Interviewer: The starting design is a nanobody against a transcriptional regulatory protein from Blautia, possibly just one domain of it.

The target: MIKKVLDGKFSSSISFWNENRIYKSGGGIHMKYVFPEYKENVVLGNGKLQLNPMSYQVIYEGKEIDLTPREFEVLYLLALKPNWVMPKTNIYHSVWGIHYHDNQIPYRTVEYVIWKIRKKMGYDIIETLVNVGYRLKKL

The starting nanobody: QVQLQESGGGLVQPGGSLRLSCAASGTGNFFFYMGWYRQAPGKERELVASISFFGRTRYAESVEGRFTISRDNVKNTLYLQMNSLKPEDTAMYYCRDIITDSWGQGTQVTVSS

Folding the sequences together gives this model.
């Protein structure tokens, strides 16, 4: 069970972005969010990029960056394996956890989140490998 | 290389409960997207439940409210708690690492009618 943040940055905001997480579908599998267990901080580039998965806090080049939960999760996933190229399908499954019956992954959802991260943090943060996926750029 | 080993299957009366476990190990070991599948005799293998790295779960409609998928990141173990079991739940249950498309050997669950 995820520990709620006490008396600070987290306690009042944790429940927010999952309040509407129940999806109605026409006969498919219903999605439900479960707070993730403990995860380790990631610090890369001599502290240039710092990610706290318990607080959803990002510090980049000494500045706190305001990412949505999905933006944070995608960035954190890439930061766990900074040398790996992560295919769009793997990003989608790892972050959203949805599996479509039609075998169509909404690649535009992943692309949009990557675009949002780049808009907030600059184009030097994430590398696109065309027809393969995304990788955190070396810091 | 991902290795998966299920346990916890068995024979149970209708209305009973079982807890399946899947021990996961392997290089690069974050197990980003995991699931339980089942296959009854003469039927195709179907997704029962899945859980993403960030804790988002999905359930087949037939098991919603009765089954709970969970994971323990310290033990690298995936669980399926199965309550209010019905004869229709009788099947071989498989653990899968969906990202690497790796499967366990399966564990039999039999709900006596």
């Amino acid at each position: 069970m995820i520990k709620k943040v006490l008396d600070g940055k987290f306690s009042s905001s944790i429940s927010f972005w999952n309040e509407n997480r129940i999806y109605k579908s026409g006969g498919g599998i219903h999605m439900k969010y479960v707070f993730p267990e403990y995860k380790e901080n990631v610090v890369l580039g001599n502290g240039k990029l710092q990610l706290n998965p318990m607080s959803y806090q990002v510090i980049y080049e000494g500045k706190e960056i305001d990412l949505t939960p999905r933006e944070f999760e995608v960035l954190y996933l890439l930061a766990l394996k900074p040398n790996w190229v992560m295919p769009k399908t793997n990003i989608y499954h790892s972050v959203w956890g949805i599996h479509y019956h039609d075998n169509q992954i909404p690649y535009r959802t992943v692309e949009y989140v990557i675009w949002k991260i780049r808009k907030k943090m600059g184009y030097d943060i994430i590398e696109t490998l065309v027809n393969v996926g995304y990788r955190l750029k070396k810091l | 290389q991902v290795q998966l080993q299920e346990s916890g299957g068995g024979l149970v009366q209708p209305g009973g409960s079982l807890r399946l476990s899947c021990a996961a190990s392997g290089t690069g070991n974050f197990f980003f997207y995991m699931g339980w599948y089942r296959q009854a005799p003469g039927k195709e293998r179907e997704l029962v439940a899945s859980i993403s790295f960030f804790g988002r779960t999905r359930y087949a409609e037939s098991v919603e409210g009765r089954f709970t998928i969970s994971r323990d990141n310290v033990k690298n173990t995936l669980y399926l708690q199965m309550n209010s079991l019905k004869p229709e739940d009788t099947a071989m249950y498989y653990c899968r690492d969906i990202i690497t498309d790796s499967w366990g050997q399966g564990t039999q669950v039999t709900v006596s009618s």

How does it sit?

Designer: All the structures are computed, and each mutation's effect comes from comparing predicted interfaces, with nothing measured. Numbering runs sequentially along each chain, without an antibody scheme.

The binder leans on CDR1 and CDR2. Its Phe30, Phe32, Phe53 and Phe54 cover a largely helical patch that includes the target's Tyr76, Leu77 and Leu80. Binder Tyr33 lies against target His93 and Gly97, and binder Arg56 forms a salt bridge with target Glu73. From CDR3, Ile99 touches the target's Asn90.

Interviewer: Take Y33L, in CDR1. The tyrosine also hydrogen-bonds to the backbone of target Gly97. What happens?

Designer: The variant ranks about the same, so the starting design stays. Leucine touches target His93 and Ile98, and in a shifted pose binder Ser52 bonds to the backbone of target Ser94. That may offset the lost hydrogen bond.

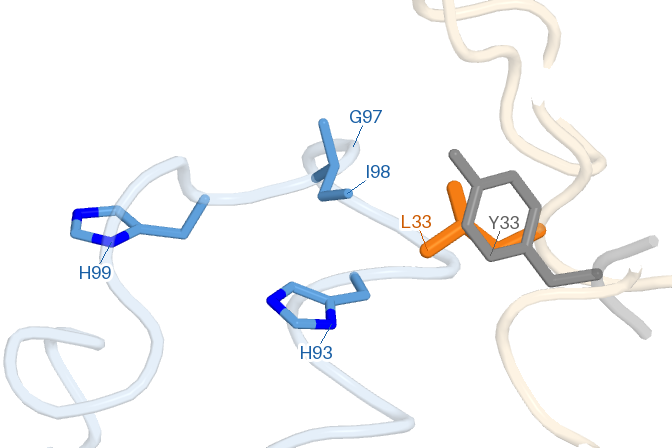
Y33L near target His93, Gly97 and Ile98, with the old side chain gray, the new one orange and target residues blue. Throughout, dashed lines are the polar contacts of just the one model drawn; only those that persist from model to model count as bonds in the text.

Interviewer: What about S50H/F54T/T57D, all in CDR2? Ser50 grazes target Gly97, Phe54 contacts target Lys39, Glu73, Tyr76 and Val95, and Thr57 has no lasting partner.

Designer: Predicted affinity is far lower, and no reliable pose emerges. Trading a well-packed ring for small, polar threonine is a plausible cause, though the three mutations can't be separated.

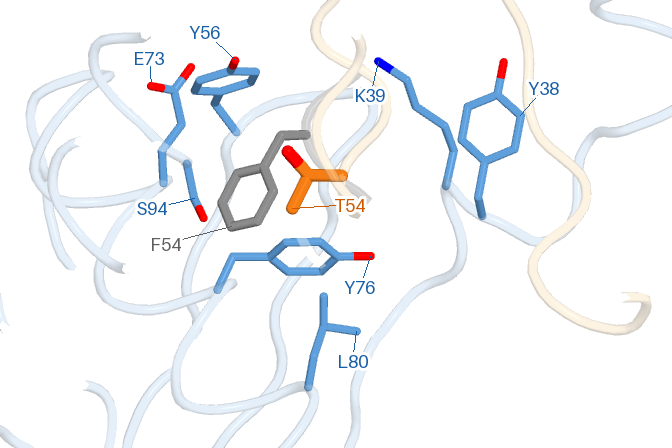
F54T with target Lys39, Glu73 and Tyr76.

Interviewer: And R58N? That CDR2 arginine rests against the target's Ile98.

Designer: This ranks higher and becomes the best design so far. Asparagine only brushes target Gly97, Ile98 and His99, but the pose shifts and binder Phe32 reaches target Lys81. Removing a long, charged side chain may let the binder settle more comfortably.

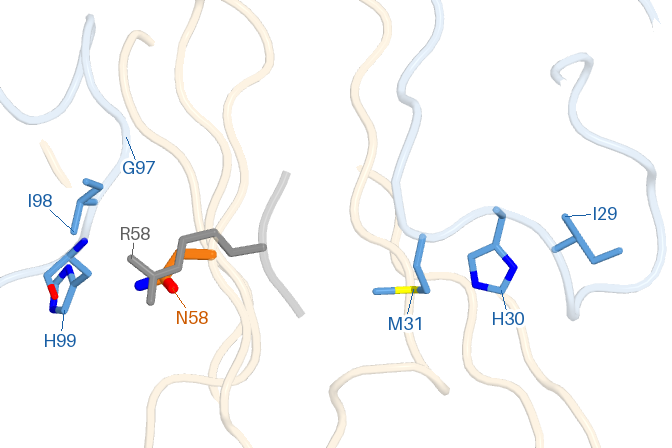
R58N beside target Gly97, Ile98 and His99.

Interviewer: With Asn58 in place, consider F32Q/F54I/N58Y. Phe32 now contacts target Leu77, Leu80, Lys81 and Met86, Phe54 keeps its partners, and Asn58 makes those light contacts.

Designer: It ranks much lower, without a dependable pose. Two interface rings go at once, and polar glutamine seems a poor match for the leucines and methionine around binder position 32.

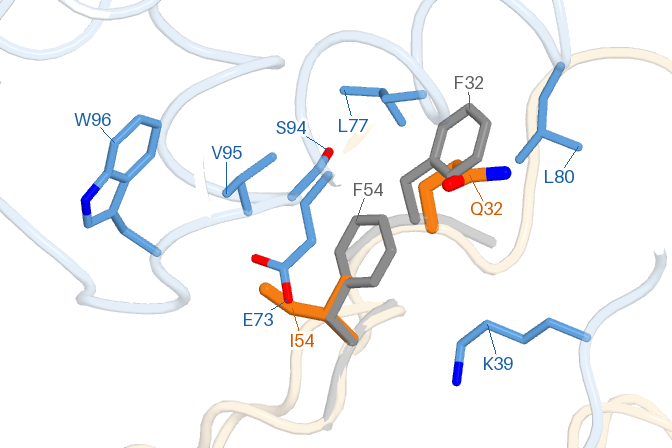
F54I/F32Q laid onto the earlier pose, with target Glu73, Leu77 and Leu80.

Interviewer: How does N29S/F30H/Y33R fare? In CDR1, Asn29 skims target Lys81 and Phe30 lies on target Leu80 and Lys81. Tyr33, against target His93 and Gly97, now bonds to the backbone of target His99.

Designer: Far lower in the ranking, and its placement is uncertain. Histidine and arginine make the loop more polar, which probably suits these packing contacts poorly.

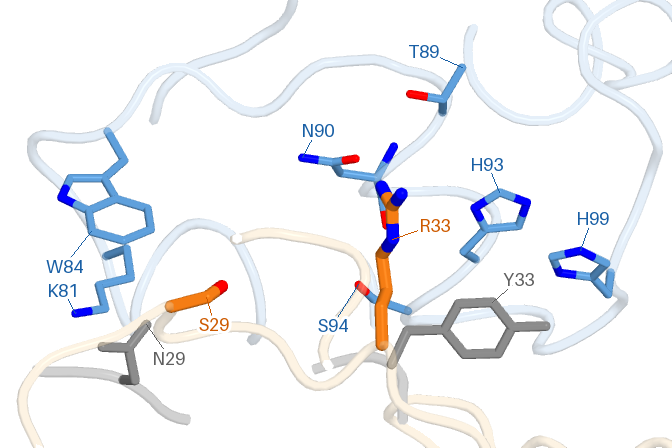
Y33R/N29S overlaid on the earlier pose, near target Lys81, His93 and His99.

Interviewer: N29F/S52D/I99V touches all three loops. Asn29 is near target Lys81, Ser52 sits against target Ser94, and Ile99 against target Asn90.

Designer: Predicted affinity drops sharply, with no trustworthy pose. Aspartate at binder position 52 could bury a charge without a partner, but either other mutation might contribute.

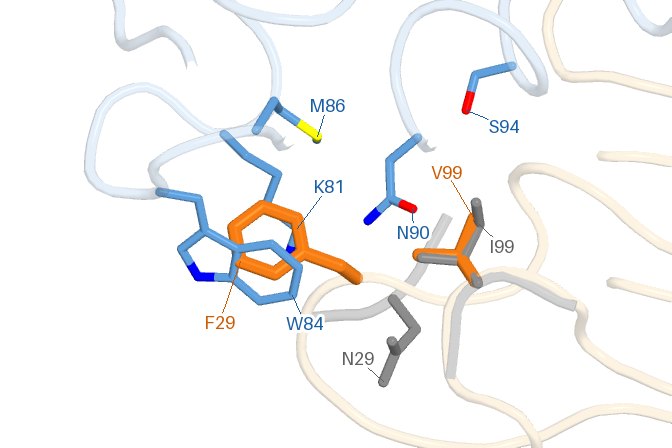
N29F/I99V placed on the earlier pose, with target Lys81, Met86 and Asn90.

Interviewer: Y33F/F53H/F54W swaps rings for other rings. Tyr33 has its bond to target His99, Phe53 contacts target Lys39, Tyr76 and Leu80, and Phe54 adjoins target Glu73 and Tyr76.

Designer: The variant ranks far lower and has no convincing pose, so aromatic character alone seems insufficient. Histidine is more polar than phenylalanine, and tryptophan may be too bulky here.

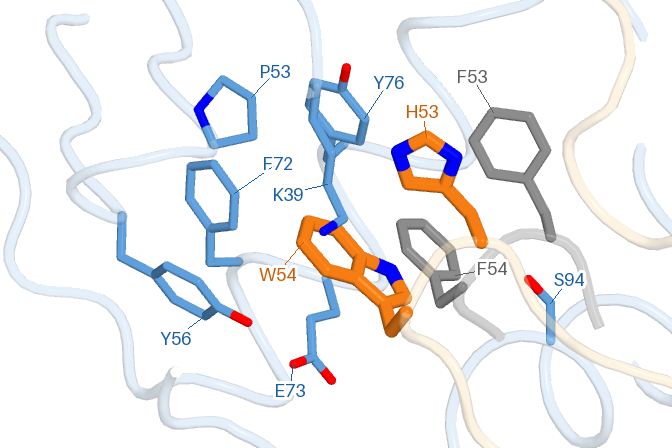
F54W/F53H among target Lys39, Glu73 and Tyr76.

Interviewer: What does R56L do alone? Besides its salt bridge to target Glu73, the arginine bonds to the backbone of target Val95 and touches target Trp96 and the like-charged Arg70.

Designer: Predicted affinity is much lower, and the binder has no well-defined position. Leucine can make neither the salt bridge nor the hydrogen bond, which probably help anchor CDR2 in this design.

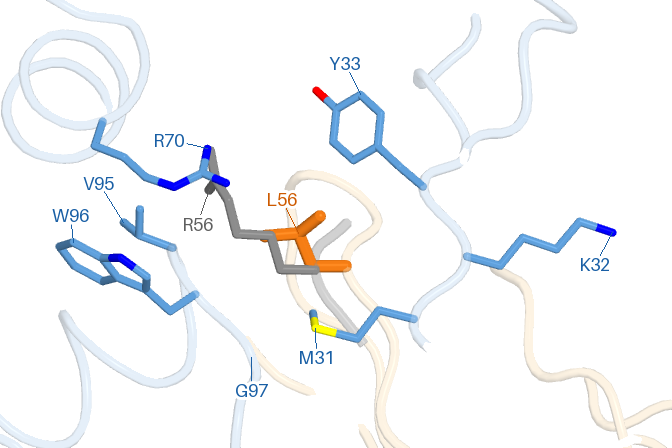
R56L with target Arg70, Val95 and Trp96.

Interviewer: In S52F/F53Y/I99Y, each side chain grows. Ser52 contacts target Ser94, Phe53 target Lys39, Tyr76 and Leu80, and Ile99 target Asn90.

Designer: It ranks far below the best design so far, with no reliable pose. Crowding is a reasonable guess, especially where a ring replaces the small serine.

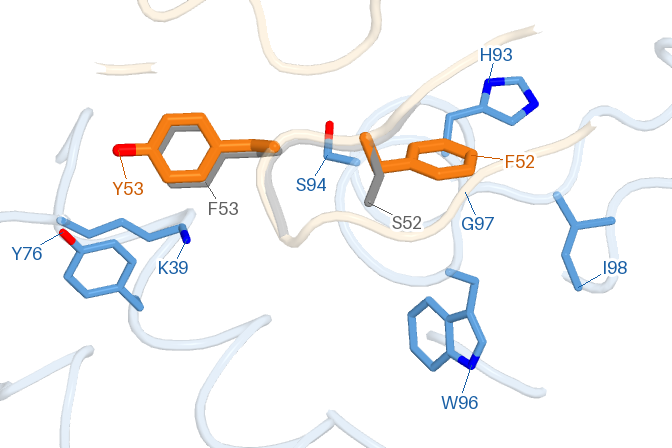
F53Y/S52F superimposed on the earlier pose, near target Tyr76, His93 and Ser94.

Interviewer: And Y33F/S50V/F54Q? Tyr33 lies along target His93 and Gly97, Ser50 brushes target Gly97 and His99, and Phe54 meets target Lys39, Glu73, Tyr76 and Val95.

Designer: Predicted affinity falls a long way, and the pose is unresolved. Glutamine lacks Phe54's broad nonpolar face, a likely cost, though it isn't isolated here.

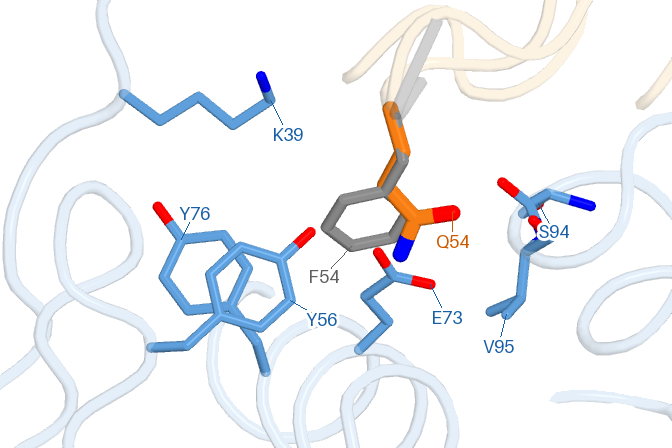
F54Q laid onto the earlier pose, with target Lys39, Glu73 and Tyr76.

Interviewer: F53Q/F54H/G55W changes a continuous stretch of CDR2. Both phenylalanines contact target Lys39 and Tyr76, while Gly55 just reaches target Val34.

Designer: This ranks much lower, lacking a credible pose. Both nonpolar rings give way to polar groups, and tryptophan may not fit where the loop had flexible glycine.

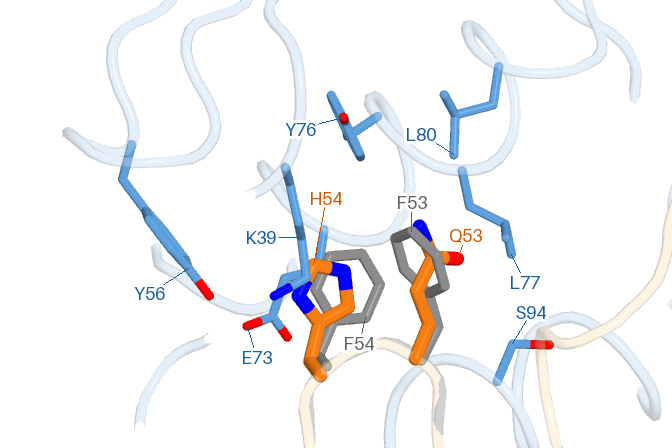
F54H/F53Q set on the earlier pose, near target Lys39, Tyr76 and Leu80.

Interviewer: What about Y33F/S52T/I98M? Tyr33 bonds to the backbone of target His99, Ser52 touches target Ser94, and the binder's Ile98, in CDR3, has no regular contact.

Designer: Predicted affinity is higher, making this the best design so far. Phe33 nestles against target His93, Gly97, Ile98 and His99. Thr52 keeps target Ser94, and Met98 reaches target His99. The pose shifts, and binder Phe32 leaves target Lys81. Extra nonpolar contact plausibly outweighs the lost hydrogen bond, but the credit belongs to the set.

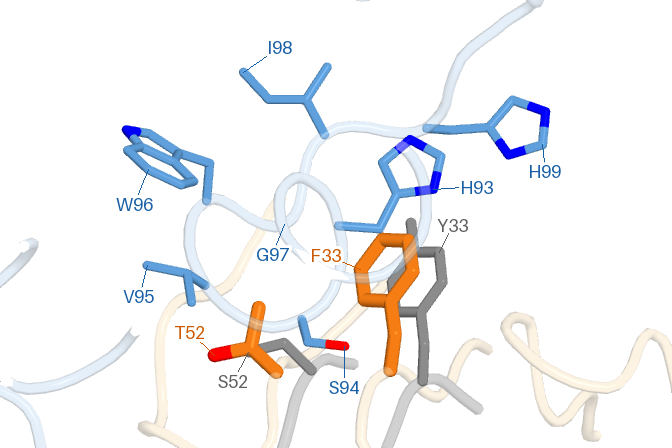
Y33F/S52T beside target His93, Ser94, Gly97 and His99.

Interviewer: From there, take F33A/Y59R/I99T. Phe33 has that patch around target His93, Tyr59 in CDR2 has no steady partner, and Ile99 contacts target Asn90.

Designer: It ranks lower and isn't kept. Ala33 retains only target His93, Thr99 hardly reaches target Asn90, and Arg59 finds no partner. As the pose moves, binder Leu47 and Met98 meet target Ile98, but binder Phe32 loses target Leu80 and binder Gly28 loses a backbone bond to target Lys81. The smaller side chains probably leave too little packing.

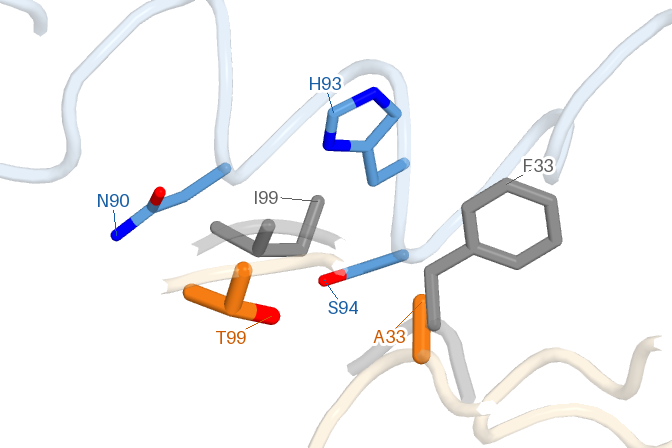
F33A/I99T, with the old binder laid onto the new pose, near target Asn90, His93 and Ser94.

Interviewer: How about T52S/F54L/R56L? Thr52 touches target Ser94, Phe54 still sits by target Tyr76, and Arg56 bonds to target Glu73 and Val95.

Designer: The variant ranks far lower, with no settled pose. CDR2 gives up a ring and the arginine's polar bonds together, apparently without compensation.

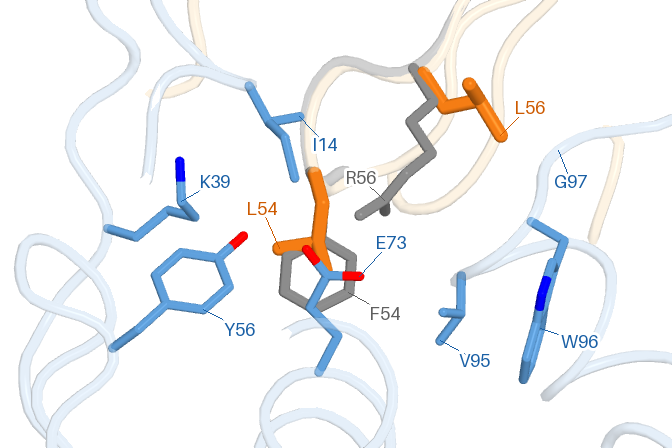
R56L/F54L overlaid on the earlier pose, with target Glu73, Val95 and Trp96.

Interviewer: And R56L/Y59R/I99L? Arg56 has those same bonds and lies near target Arg70, Tyr59 has no steady contact, and Ile99 rests on target Asn90.

Designer: It ranks higher and takes over as the best design so far. In a shifted pose, Leu56 tucks against the target's Met31, Tyr33 and Trp96. Binder Gly55 and Thr57 form backbone-to-backbone hydrogen bonds with target Val34 and Lys32, along a strand. Arg59 touches that lysine despite their like charges, and Leu99 keeps target Asn90. Binder Phe53 trades target Lys39 for Tyr38, and binder Phe54 releases target Val95.

The strand pairing and leucine's hydrophobic surroundings likely make up for the salt bridge. Since R56L ranked far lower twice before, its value seems to depend on the residues accompanying it.

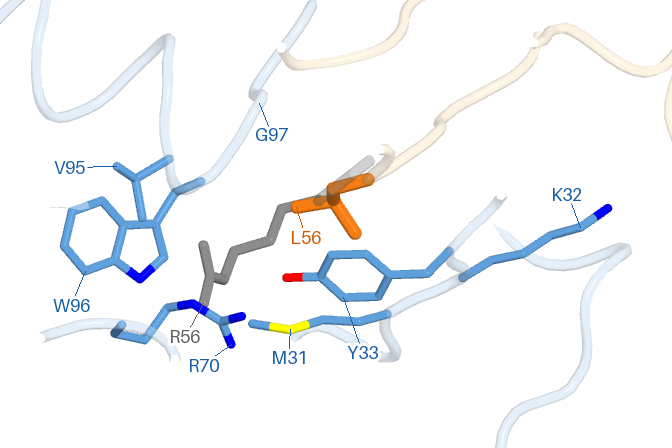
R56L among target Met31, Lys32, Tyr33 and Trp96.

Interviewer: What does G55D do to that design? The glycine's contact is its backbone bond to target Val34.

Designer: Predicted affinity is far lower. Yet aspartate keeps that bond, touches target Pro36, bonds to the backbone of target Glu37 and forms a salt bridge with target Lys39. Binder Phe54 also regains target Val95. Elsewhere, binder Gly28 loses its bond to target Lys81, and binder Phe32 loses target Met86. These contacts don't explain so large a drop; perhaps the loop needs glycine's backbone freedom.

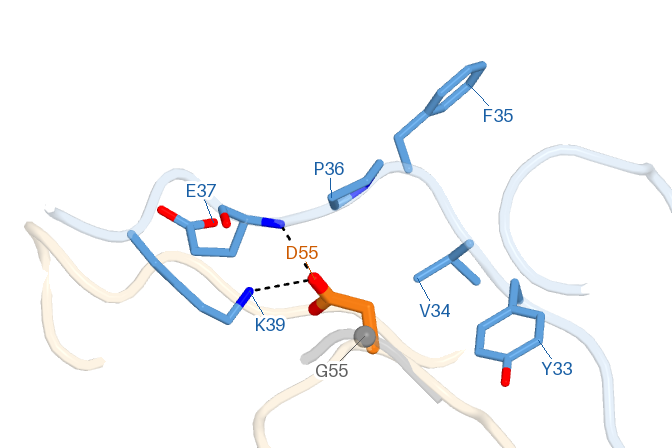
G55D with target Val34, Pro36, Glu37 and Lys39.

Interviewer: Consider F53Y/F54I/N58W. Phe53 contacts target Tyr38, Tyr76 and Leu80, Phe54 contacts target Glu73 and Tyr76, and Asn58 now has no consistent partner.

Designer: It ranks much lower, and no dependable pose appears. An added hydroxyl and a branched side chain may spoil the fit around target Tyr76, though the bulky tryptophan could also matter.

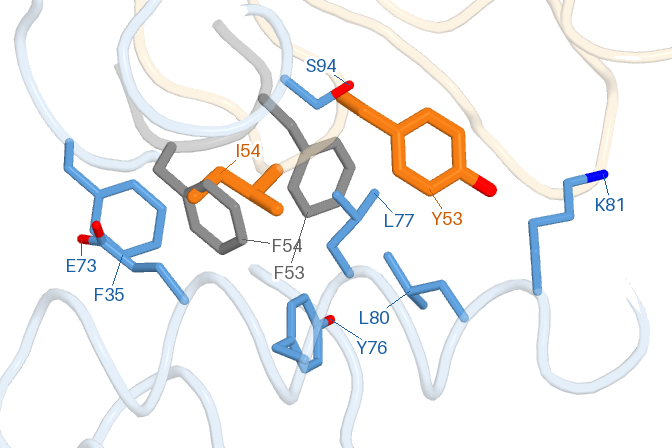
F54I/F53Y near target Glu73, Tyr76 and Leu80.

Interviewer: Which design is best overall?

Designer: The one carrying Y33F/S52T/R56L/N58 in place of the starting residues, together with Y59R/I98M/I99L, with Asn58 coming from R58N. It ranks far higher than the start, and its interface is confidently predicted.

Its sequence: QVQLQESGGGLVQPGGSLRLSCAASGTGNFFFFMGWYRQAPGKERELVASITFFGLTNRAESVEGRFTISRDNVKNTLYLQMNSLKPEDTAMYYCRDMLTDSWGQGTQVTVSS

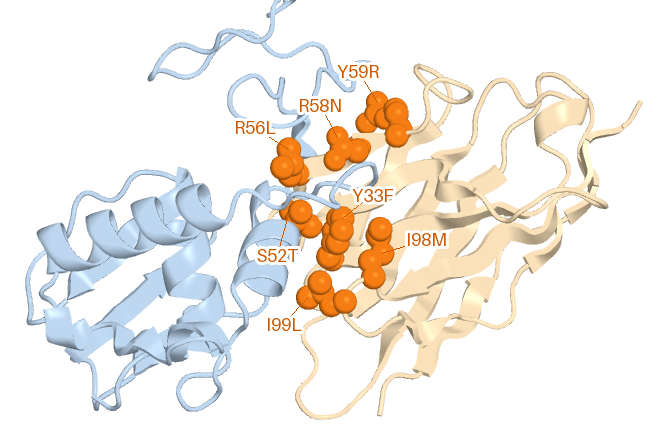
The final complex, with the target pale blue, the binder pale orange and side chains that differ from the start as orange spheres.

Interviewer: What does this target want from a binder?

Designer: The predictions favor phenylalanines at binder positions 30, 32, 53 and 54, covering the patch around target Tyr76, Leu77 and Leu80. Every variant replacing one ranks far lower, though always with other mutations alongside. Binder position 33 suits a sizeable nonpolar side chain against target His93, position 52 a small uncharged one against target Ser94, and position 99 leucine or isoleucine against target Asn90.

They also favor binder Gly55 and Thr57 pairing with the target's strand, and asparagine over arginine at binder position 58. Position 56 works either as arginine bridging to target Glu73 or, with that strand pairing, as leucine against target Met31, Tyr33 and Trp96. They argue against making the phenylalanine cluster polar, introducing R56L without supporting changes, and putting aspartate at binder position 55, even though it gains a salt bridge.